The target is a DUF5753 domain-containing protein from Streptosporangiaceae, possibly one domain of the full protein: MSICAHRLACEEETRHQRLAMLRHALQQQGHPSTLVRHRHGRWSLKSGGQTVYCGGADGVYAYITQHGLILVPADDDNLAHAVQRLIDGHLR

The starting binder is a nanobody of 114 residues: QVQLVESGGGLVQAEGSLRLSCLVSGDVSFFVFAGWYRQAPGKQREFVARILYDGSTDYADSVRGRFTISKDNSKKTLYLQMGSLQPEDTAVYYCRLVSRYDYWGQGTQVTVSS

Modelled complex:
């Protein structure tokens, strides 16, 4: 039995859930966004011309832009900051 | 395209010291964390130390106070300073860098003799 294989599947599901949290927070602010599933089961979130990824492992995750910048930690406490960073980048 | 290359492993007597290096090459400007893991024969790979993007560090209890993780951004190198080495520290040590993707080095052998 491979713990590593199970762990990899759990990690990608966690990253997916963190992006879904961000999508929900954007929707609550009236900003459209789309979850996109890629090959190998990886996900991204598209919002206003930007693409956001969730990076991290082992309980430590962050939202990362398409340009490699870390927006904020990917957790409940930082969702409002992540939303604001995305809105500011698009509108102004 | 990211590659991690560890170096600095070898044979050392108990109570000795070693410094491991991990050279990061390729297109990685940012990471969520970088760290060191180890695997002894017949055991599962275990966490040793990591440094997060904000500079904070975490250590496994078994190495806290003896090992120090650090990085040099200009040289794109992650370090593990290992002191007060004991035979139970014998393992293959792996460098890991976690960003949008999860990257691992090939490992370097550390052997601590009695």
């Amino acid at each position: 039995m491979s713990i590593c294989a199970h762990r990899l599947a759990c990690e990608e599901e966690t990253r997916h859930q963190r992006l879904a949290m961000l999508r929900h927070a954007l929707q609550q602010q009236g900003h459209p966004s789309t979850l996109v599933r890629h090959r190998h089961g990886r996900w991204s979130l598209k919002s206003g011309g930007q693409t956001v990824y969730c990076g991290g492992a082992d309980g430590v995750y962050a939202y990362i832009t398409q340009h490699g910048l870390i927006l904020v930690p990917a957790d409940d406490d930082n969702l409002a900051h992540a939303v604001q960073r995305l809105i500011d980048g698009h509108l102004r | 395209q990211v590659q991690l290359v560890e170096s600095g492993g070898g044979l050392v007597q108990a109570e000795g010291s070693l410094r491991l290096s991990c050279l990061v090459s390729g297109d990685v400007s940012f990471f969520v964390f970088a760290g060191w893991y180890r695997q002894a024969p017949g055991k599962q790979r275990e966490f040793v130390a990591r440094i997060l993007y904000d500079g904070s560090t975490d250590y496994a209890d078994s190495v806290r106070g003896r090992f120090t993780i650090s990085k040099d951004n200009s040289k794109k190198t992650l370090y593990l300073q290992m002191g007060s080495l004991q035979p139970e520290d014998t393992a293959v040590y792996y460098c890991r860098l976690v960003s949008r993707y999860d990257y691992w080095g090939q490992g370097t052998q550390v052997t601590v003799s009695s």

The site centres on the target's Gly55 to Ala62, where two strands flank a loop carrying Gly56, Ala57 and Asp58. The binder's CDR1 covers this patch with Val32 and Phe33, while its Phe30 reaches target Gly68 and Leu69. From CDR2, Leu52 rests on target Val60 and Tyr53 on target Ile70. Binder Tyr37, in the framework, and Arg96, in CDR3, both engage target Asp58. Further along CDR3, Ser99 hydrogen bonds to target Gly56, backbone to backbone, and Arg100 lies by the target's Arg42 and Tyr53.

All structures and binding outcomes here come from computation, and none has been measured. Residues are numbered sequentially along each chain, not by an antibody scheme. Each mutant is built on, and compared with, the working design, meaning the best one so far.

## Position 32

What does Val32Tyr do in CDR1? Predicted affinity falls sharply. The valine sits against target Gly55, Gly56, Val60 and Ala62, and with tyrosine no reliable bound structure emerges. Glycines let a partner come very close to their backbone, so there is probably no room for a ring.

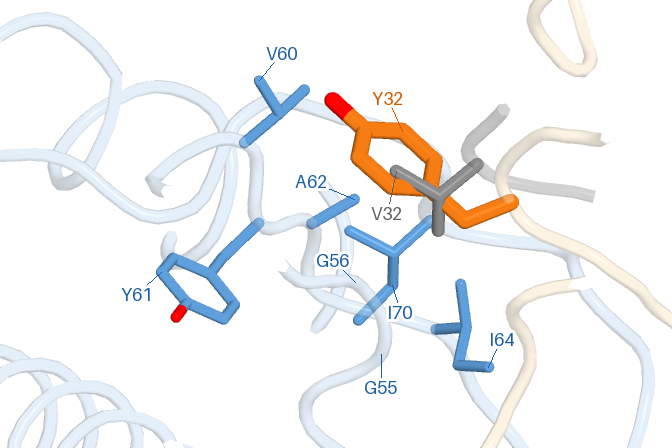
Val32Tyr beside target Gly55, Gly56, Val60 and Ala62, with the old side chain gray, the new one orange and target residues blue. Dashes in these pictures mark polar contacts in a single prediction; the text goes by what most predictions agree on, which may be fewer bonds.

## Position 102

Does one extra methylene in CDR3, Asp102Glu, matter? It does: predicted affinity rises. The aspartate has no lasting partner, whereas glutamate forms a salt bridge with target Arg7. The charge is the same, so reach is the likely explanation. Glu102 enters the working design.

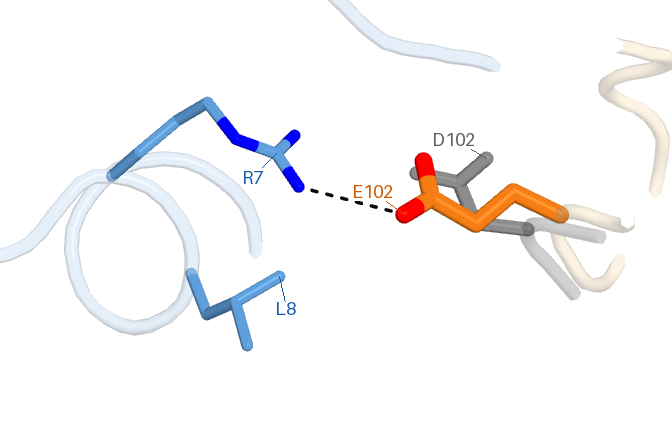
Asp102Glu with target Arg7 and Leu8.

## Positions 30, 50 and 99

How does Phe30Tyr/Arg50Glu/Ser99Lys fare? Predicted affinity falls a long way. In the working design, binder Phe30 touches target Ile64 and Leu69, Ser99 bonds to target Gly56, and Arg50 grazes target Asp58 and Val60. The mutant cannot be placed with confidence. An acid at 50 might repel that aspartate, but any of the three mutations could be responsible.

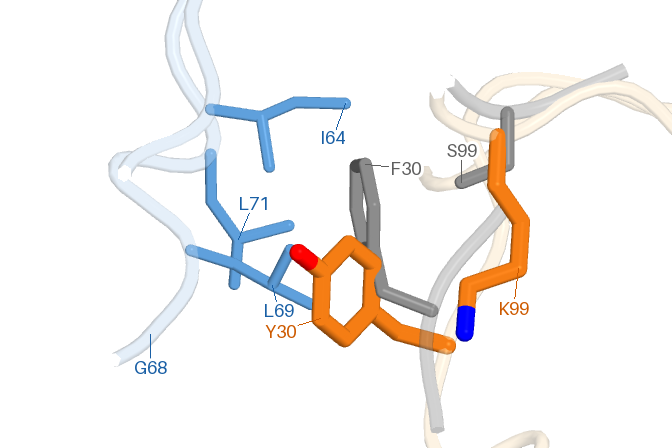
Phe30Tyr and Ser99Lys, laid onto the earlier design's pose, near target Ile64, Gly68 and Leu69.

## Positions 29, 32 and 98

What about the conservative set Ser29Asn/Val32Ile/Val98Thr? Predicted affinity falls. Binder position 29 stays out of contact, and Thr98 meets target Gly56 as valine does. Ile32 keeps three of valine's partners but loses target Val60, which suggests a poorer fit. Binder Glu102 picks up a salt bridge to target Arg15, yet the working design stands.

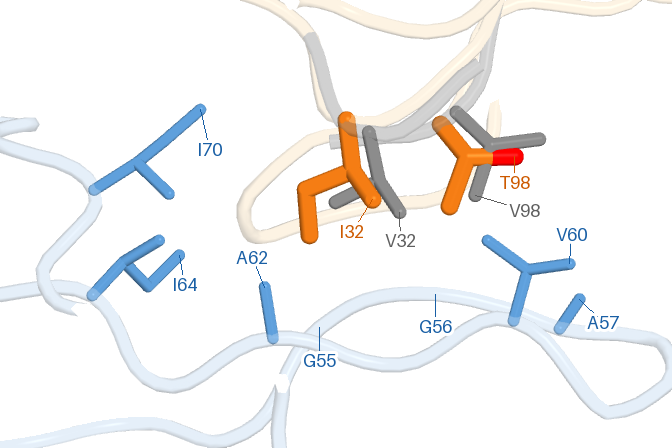
Val32Ile and Val98Thr among target Gly55, Gly56, Val60 and Ala62.

## Positions 96, 100 and 102

What follows from rearranging CDR3's charges with Arg96Lys/Arg100Glu/Glu102Asp? The result is a steep fall in predicted affinity. Lys96 preserves the salt bridge to target Asp58. Glu100 pairs with target Arg42 but leaves target Tyr53, and its backbone bond moves from Arg42 to Arg15. Asp102 trades target Arg7 for Arg15. Every new charge finds a partner, so salt bridges alone are a poor guide; the shifted contacts may mean a displaced loop.

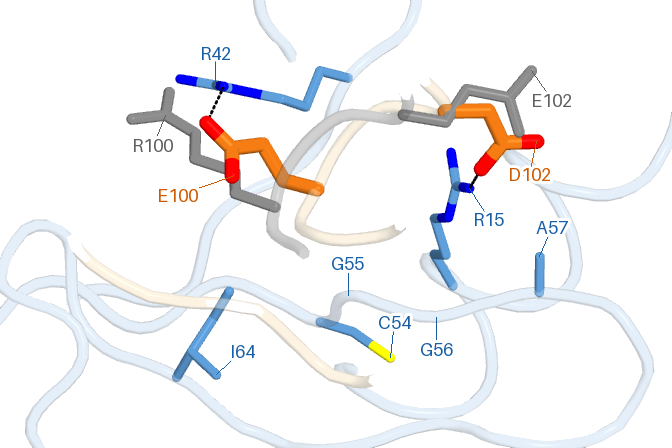
Arg100Glu and Glu102Asp near target Arg15 and Arg42.

## Positions 29, 32 and 99

Where does Ser29Gln/Val32Leu/Ser99Asp lead? It leads to a fall in predicted affinity. Gln29 touches nothing steadily, and Asp99 keeps the backbone bond to target Gly56. Leu32 leaves both target glycines to lie on Val60, Tyr61 and Ala62. Binder Arg100 gains target Ile64, but Phe30 loses it and Leu52 loses target Val60. The longer leucine may be nudging its neighbours out of place.

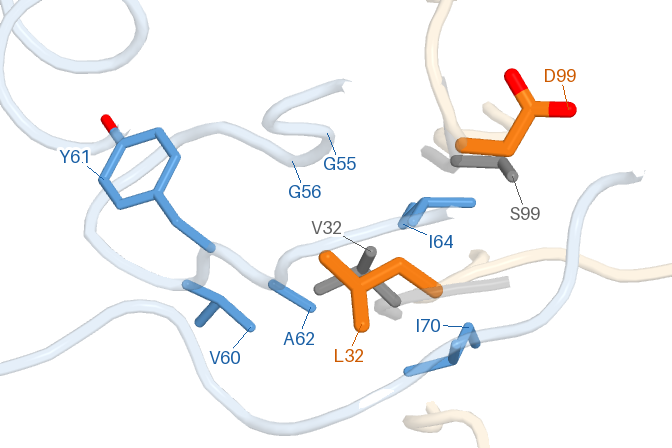
Val32Leu and Ser99Asp around target Gly55, Gly56, Val60, Tyr61 and Ala62.

## Position 33

What does a hydroxyl bring in Phe33Tyr? Predicted affinity falls. Phenylalanine covers target Ala57 and Val60; tyrosine keeps Val60 but gives up Ala57 and hydrogen bonds to target Asp58. Binder Val98 and Glu102 take up contact with Ala57, and Glu102 also with target Arg15. The new bond plausibly fails to repay the hydroxyl's lost water and the ring's altered packing.

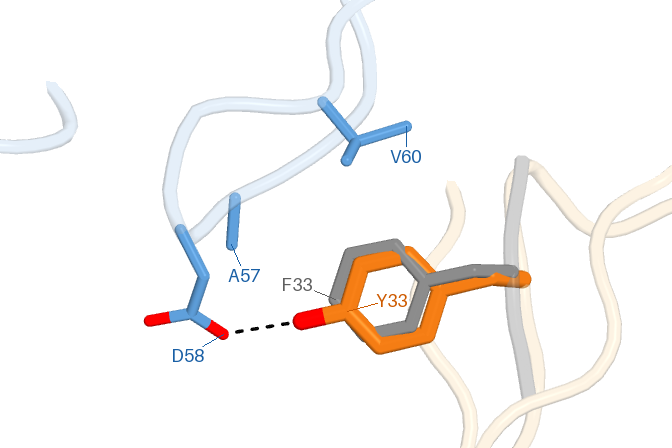
Phe33Tyr with target Ala57, Asp58 and Val60.

## Position 100

Can a ring stand in for a charge, as in Arg100Tyr? Predicted affinity holds about level. Tyrosine retains the backbone bond to target Arg42 and the contact with target Tyr53, and also leans on Arg42. The positive charge at 100 thus seems dispensable, though with no clear gain the working design keeps arginine.

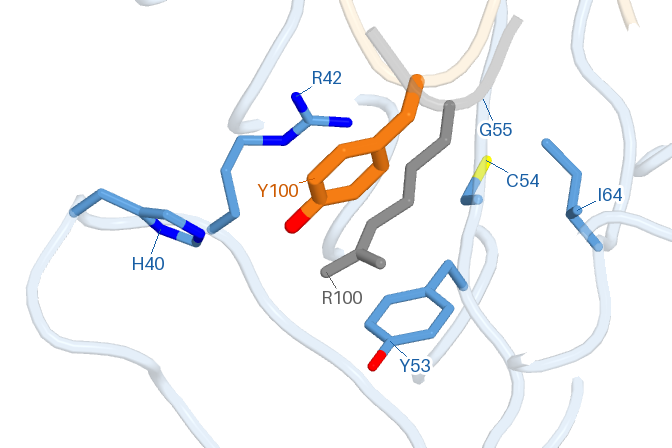
Arg100Tyr beside target Arg42 and Tyr53.

## Positions 33, 96 and 100

What happens with three smaller side chains, Phe33Ile/Arg96Ser/Arg100Thr? Predicted affinity falls. Ile33 still covers target Ala57 and Val60, but Ser96 cannot reach target Asp58. Thr100 stays on target Tyr53 while losing the backbone bond to target Arg42. Target Ala62 also slips from binder Val32 and meets binder Tyr53. Either lost polar link could contribute.

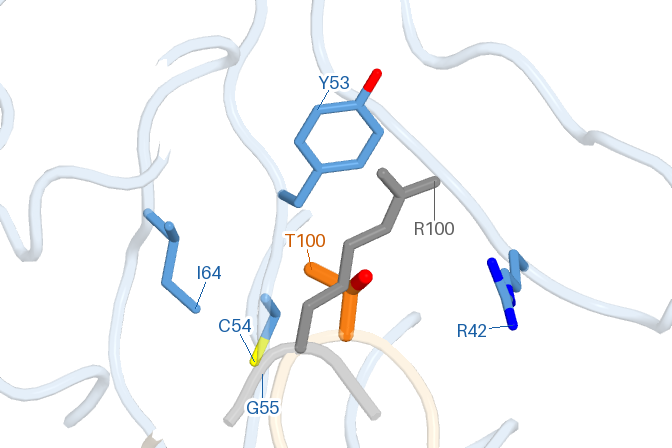
Arg100Thr near target Arg42, Tyr53 and Ile64.

## Position 96

And Arg96Tyr by itself? Here predicted affinity falls. Arginine lies near the like charge of target Arg7 but bridges to target Asp58; tyrosine only rests on target Ala57. New links from binder Arg50 to the Asp58 backbone and from Glu102 to target Arg15 do not make up the difference. This single mutation suggests that the salt bridge outweighs the nearby repulsion.

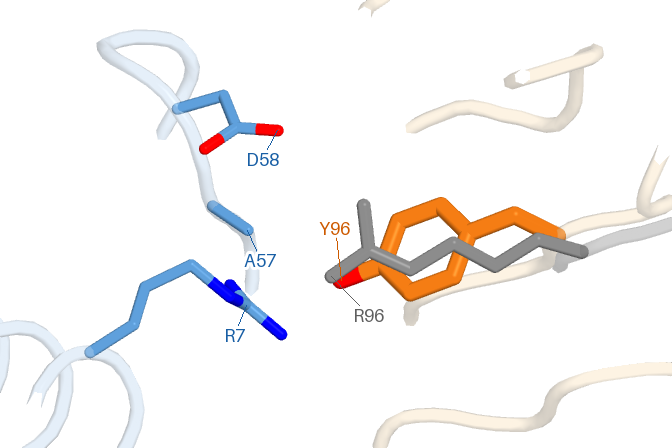
Arg96Tyr with target Arg7, Ala57 and Asp58.

## Positions 53, 96 and 100

What comes of Tyr53Val/Arg96Thr/Arg100Lys? A fall in predicted affinity follows. Binder position 53 goes from resting on target Pro73 to brushing target Ile70, and binder Leu52 loses target Val60. Lys100 reproduces arginine's contacts. Thr96 has no partner, although binder Arg50 now bridges to target Asp58. Losing Arg96 is a likely contributor, and that substitute bridge does not rescue the mutant.

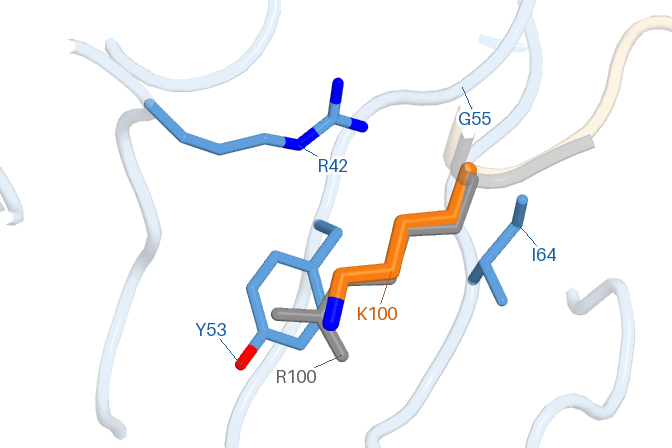
Arg100Lys beside target Arg42 and Tyr53.

## Positions 30, 52 and 100

How does the target take Phe30Val/Leu52Lys/Arg100Leu? Predicted affinity rises. Val30 lies on target Ile70 instead of Ile64 and Leu69, and Lys52 stays on target Val60, presumably through its hydrocarbon stem. Leu100 keeps the backbone bond to target Arg42 and spans target Tyr53 and Ile64, though binder Tyr101 loses its hold on Arg42. Leucine suits that nonpolar pair, but the credit cannot be divided. All three mutations join the working design.

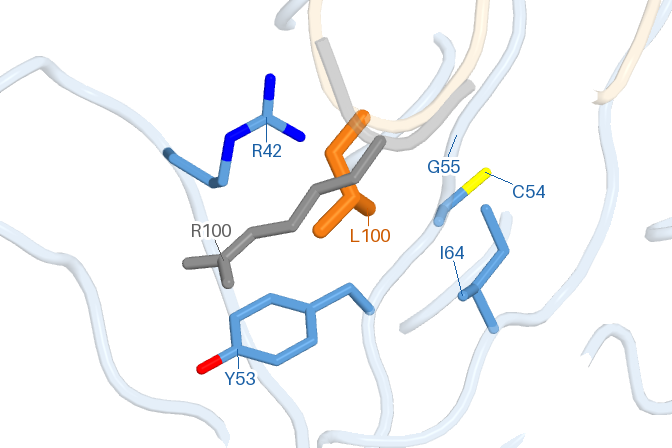
Arg100Leu with target Arg42, Tyr53 and Ile64.

## Positions 53, 98 and 99

What is the effect of Tyr53Asn/Val98Ser/Ser99Tyr? Predicted affinity rises, and the three are carried forward. Asn53 keeps target Ile70 but drops Pro73, and Ser98 only skims target Gly56 and Ala57. Tyr99 preserves the backbone bond to Gly56, lays its ring on target Ile64, Gly68 and Ile70, and hydrogen bonds to the Gly68 backbone. Binder Tyr37 regains its bond to target Asp58, and Glu102 switches from target Arg7 to Arg15. The new ring is the most plausible source of the gain, though it is never tested alone.

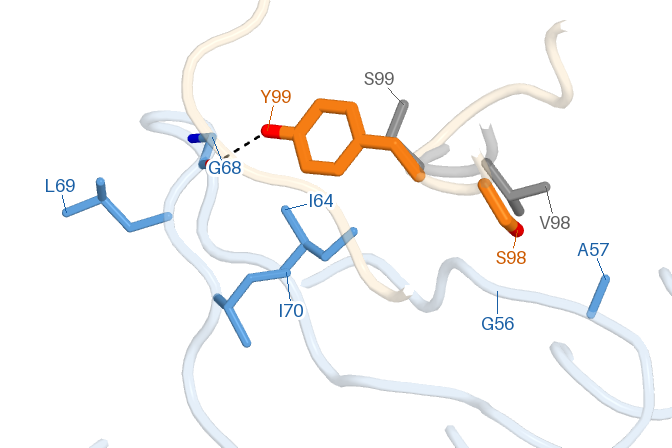
Ser99Tyr and Val98Ser among target Gly56, Ala57, Ile64, Gly68 and Ile70.

## Positions 96, 98 and 100

How does CDR3 respond to Arg96Gly/Ser98Asn/Leu100Phe? Predicted affinity falls heavily. No dependable complex is modelled, so the new contacts are unknown. Glycine cannot replace arginine's bridge to target Asp58 and may loosen the loop. The larger side chains at 98 and 100 might also crowd it, although a ring at 100 is tolerated in the earlier Arg100Tyr mutant.

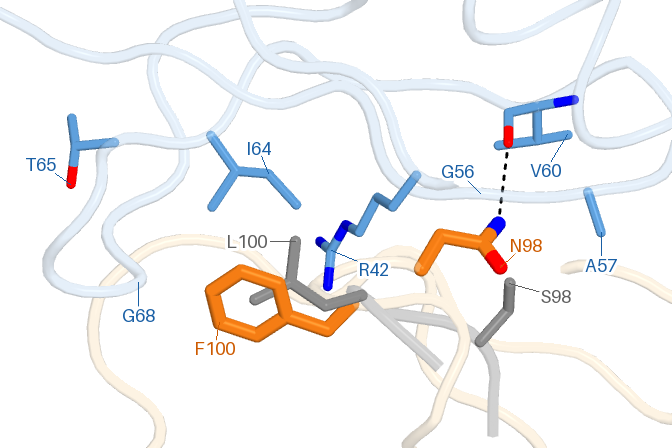
Leu100Phe and Ser98Asn near target Arg42, Gly56, Ala57 and Ile64.

## Position 101

What does an acid do in Tyr101Asp? Predicted affinity hardly moves. Tyrosine scarcely reaches target Arg42, while aspartate forms a salt bridge with it; meanwhile binder Tyr99 loses target Ile70. The two effects may cancel, or the bridge may be worth little in competition with water. The working design retains Tyr101.

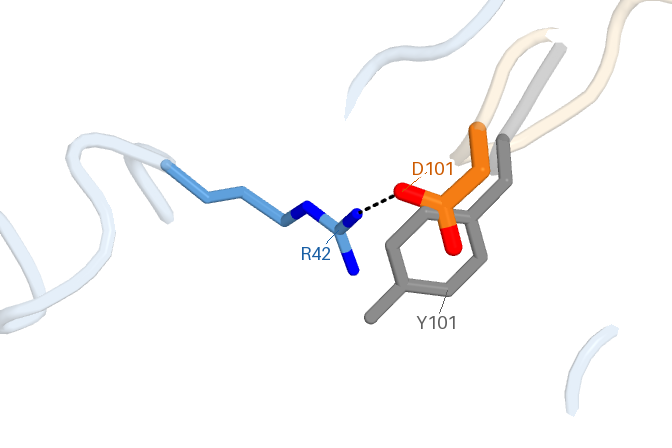
Tyr101Asp and target Arg42.

## Positions 32, 98 and 102

What of Val32Ile/Ser98Val/Glu102Asp? The fall in predicted affinity is large. Ile32 gains target Ile70 but loses Gly56 and Tyr61, while Val98 settles on target Gly56. Asp102 only grazes target Arg15 and Ala57, and the salt bridge is gone. Both the larger residue at 32 and the shorter acid at 102 echo earlier setbacks, so they may share the cost.

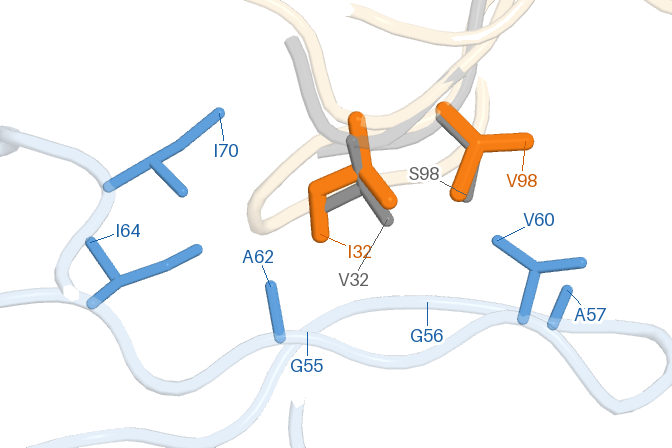
Val32Ile and Ser98Val around target Gly55, Gly56, Val60, Ala62 and Ile70.

## Positions 33, 96 and 98

What does Phe33Trp/Arg96Leu/Ser98Gly yield? Predicted affinity falls markedly. Trp33 keeps target Ala57 and Val60 and adds hydrogen bonding to their backbone, and Gly98 just brushes target Gly56. Leu96 loses the bridge to target Asp58. Binder Arg50 takes over that pairing and Tyr101 meets target Arg42, without saving the mutant. The missing Arg96 probably contributes, but the contacts do not explain so large a drop.

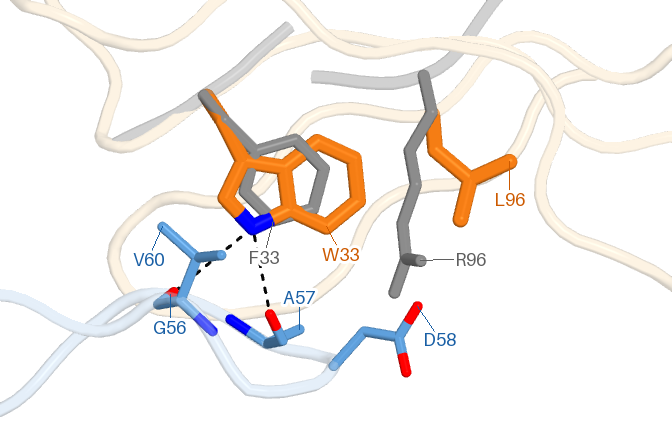
Phe33Trp and Arg96Leu with target Ala57, Asp58 and Val60.

## What the target wants

The best design overall carries Phe30Val/Leu52Lys/Tyr53Asn/Val98Ser/Ser99Tyr/Arg100Leu/Asp102Glu. Its interface is modelled with confidence, and its predicted affinity is far above that of the start.

Its sequence is: QVQLVESGGGLVQAEGSLRLSCLVSGDVSVFVFAGWYRQAPGKQREFVARIKNDGSTDYADSVRGRFTISKDNSKKTLYLQMGSLQPEDTAVYYCRLSYLYEYWGQGTQVTVSS

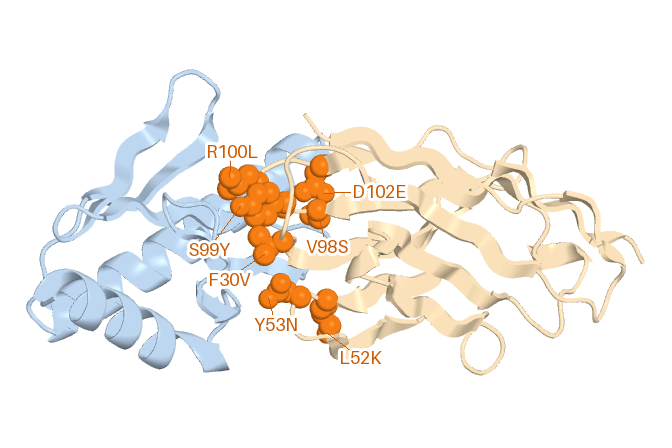
The whole final complex, with the target pale blue, the binder pale orange and the side chains that differ from the start as orange spheres.

The predictions favor a close, nonpolar fit over the target's Gly55 to Ala62, with compact valine at binder position 32 and phenylalanine at 33. They favor arginine at 96 to pair with target Asp58, supported by binder Tyr37, and glutamate at 102, long enough to reach target Arg7 or Arg15.

CDR3 holds on through backbone bonds from 99 to target Gly56 and from 100 to target Arg42. Its favored side chains there are tyrosine and leucine, which between them cover the target's Tyr53, Ile64, Gly68 and Ile70. These arrive together with binder Val30, Lys52, Asn53 and Ser98, so the support is for the combinations.

The predictions argue against enlarging position 32, adding a hydroxyl at 33, replacing Arg96 or shortening Glu102. They also give little reason to chase extra polar contacts at the expense of packing: neither a salt bridge from 101 nor a hydrogen bond from Tyr33 raises predicted affinity.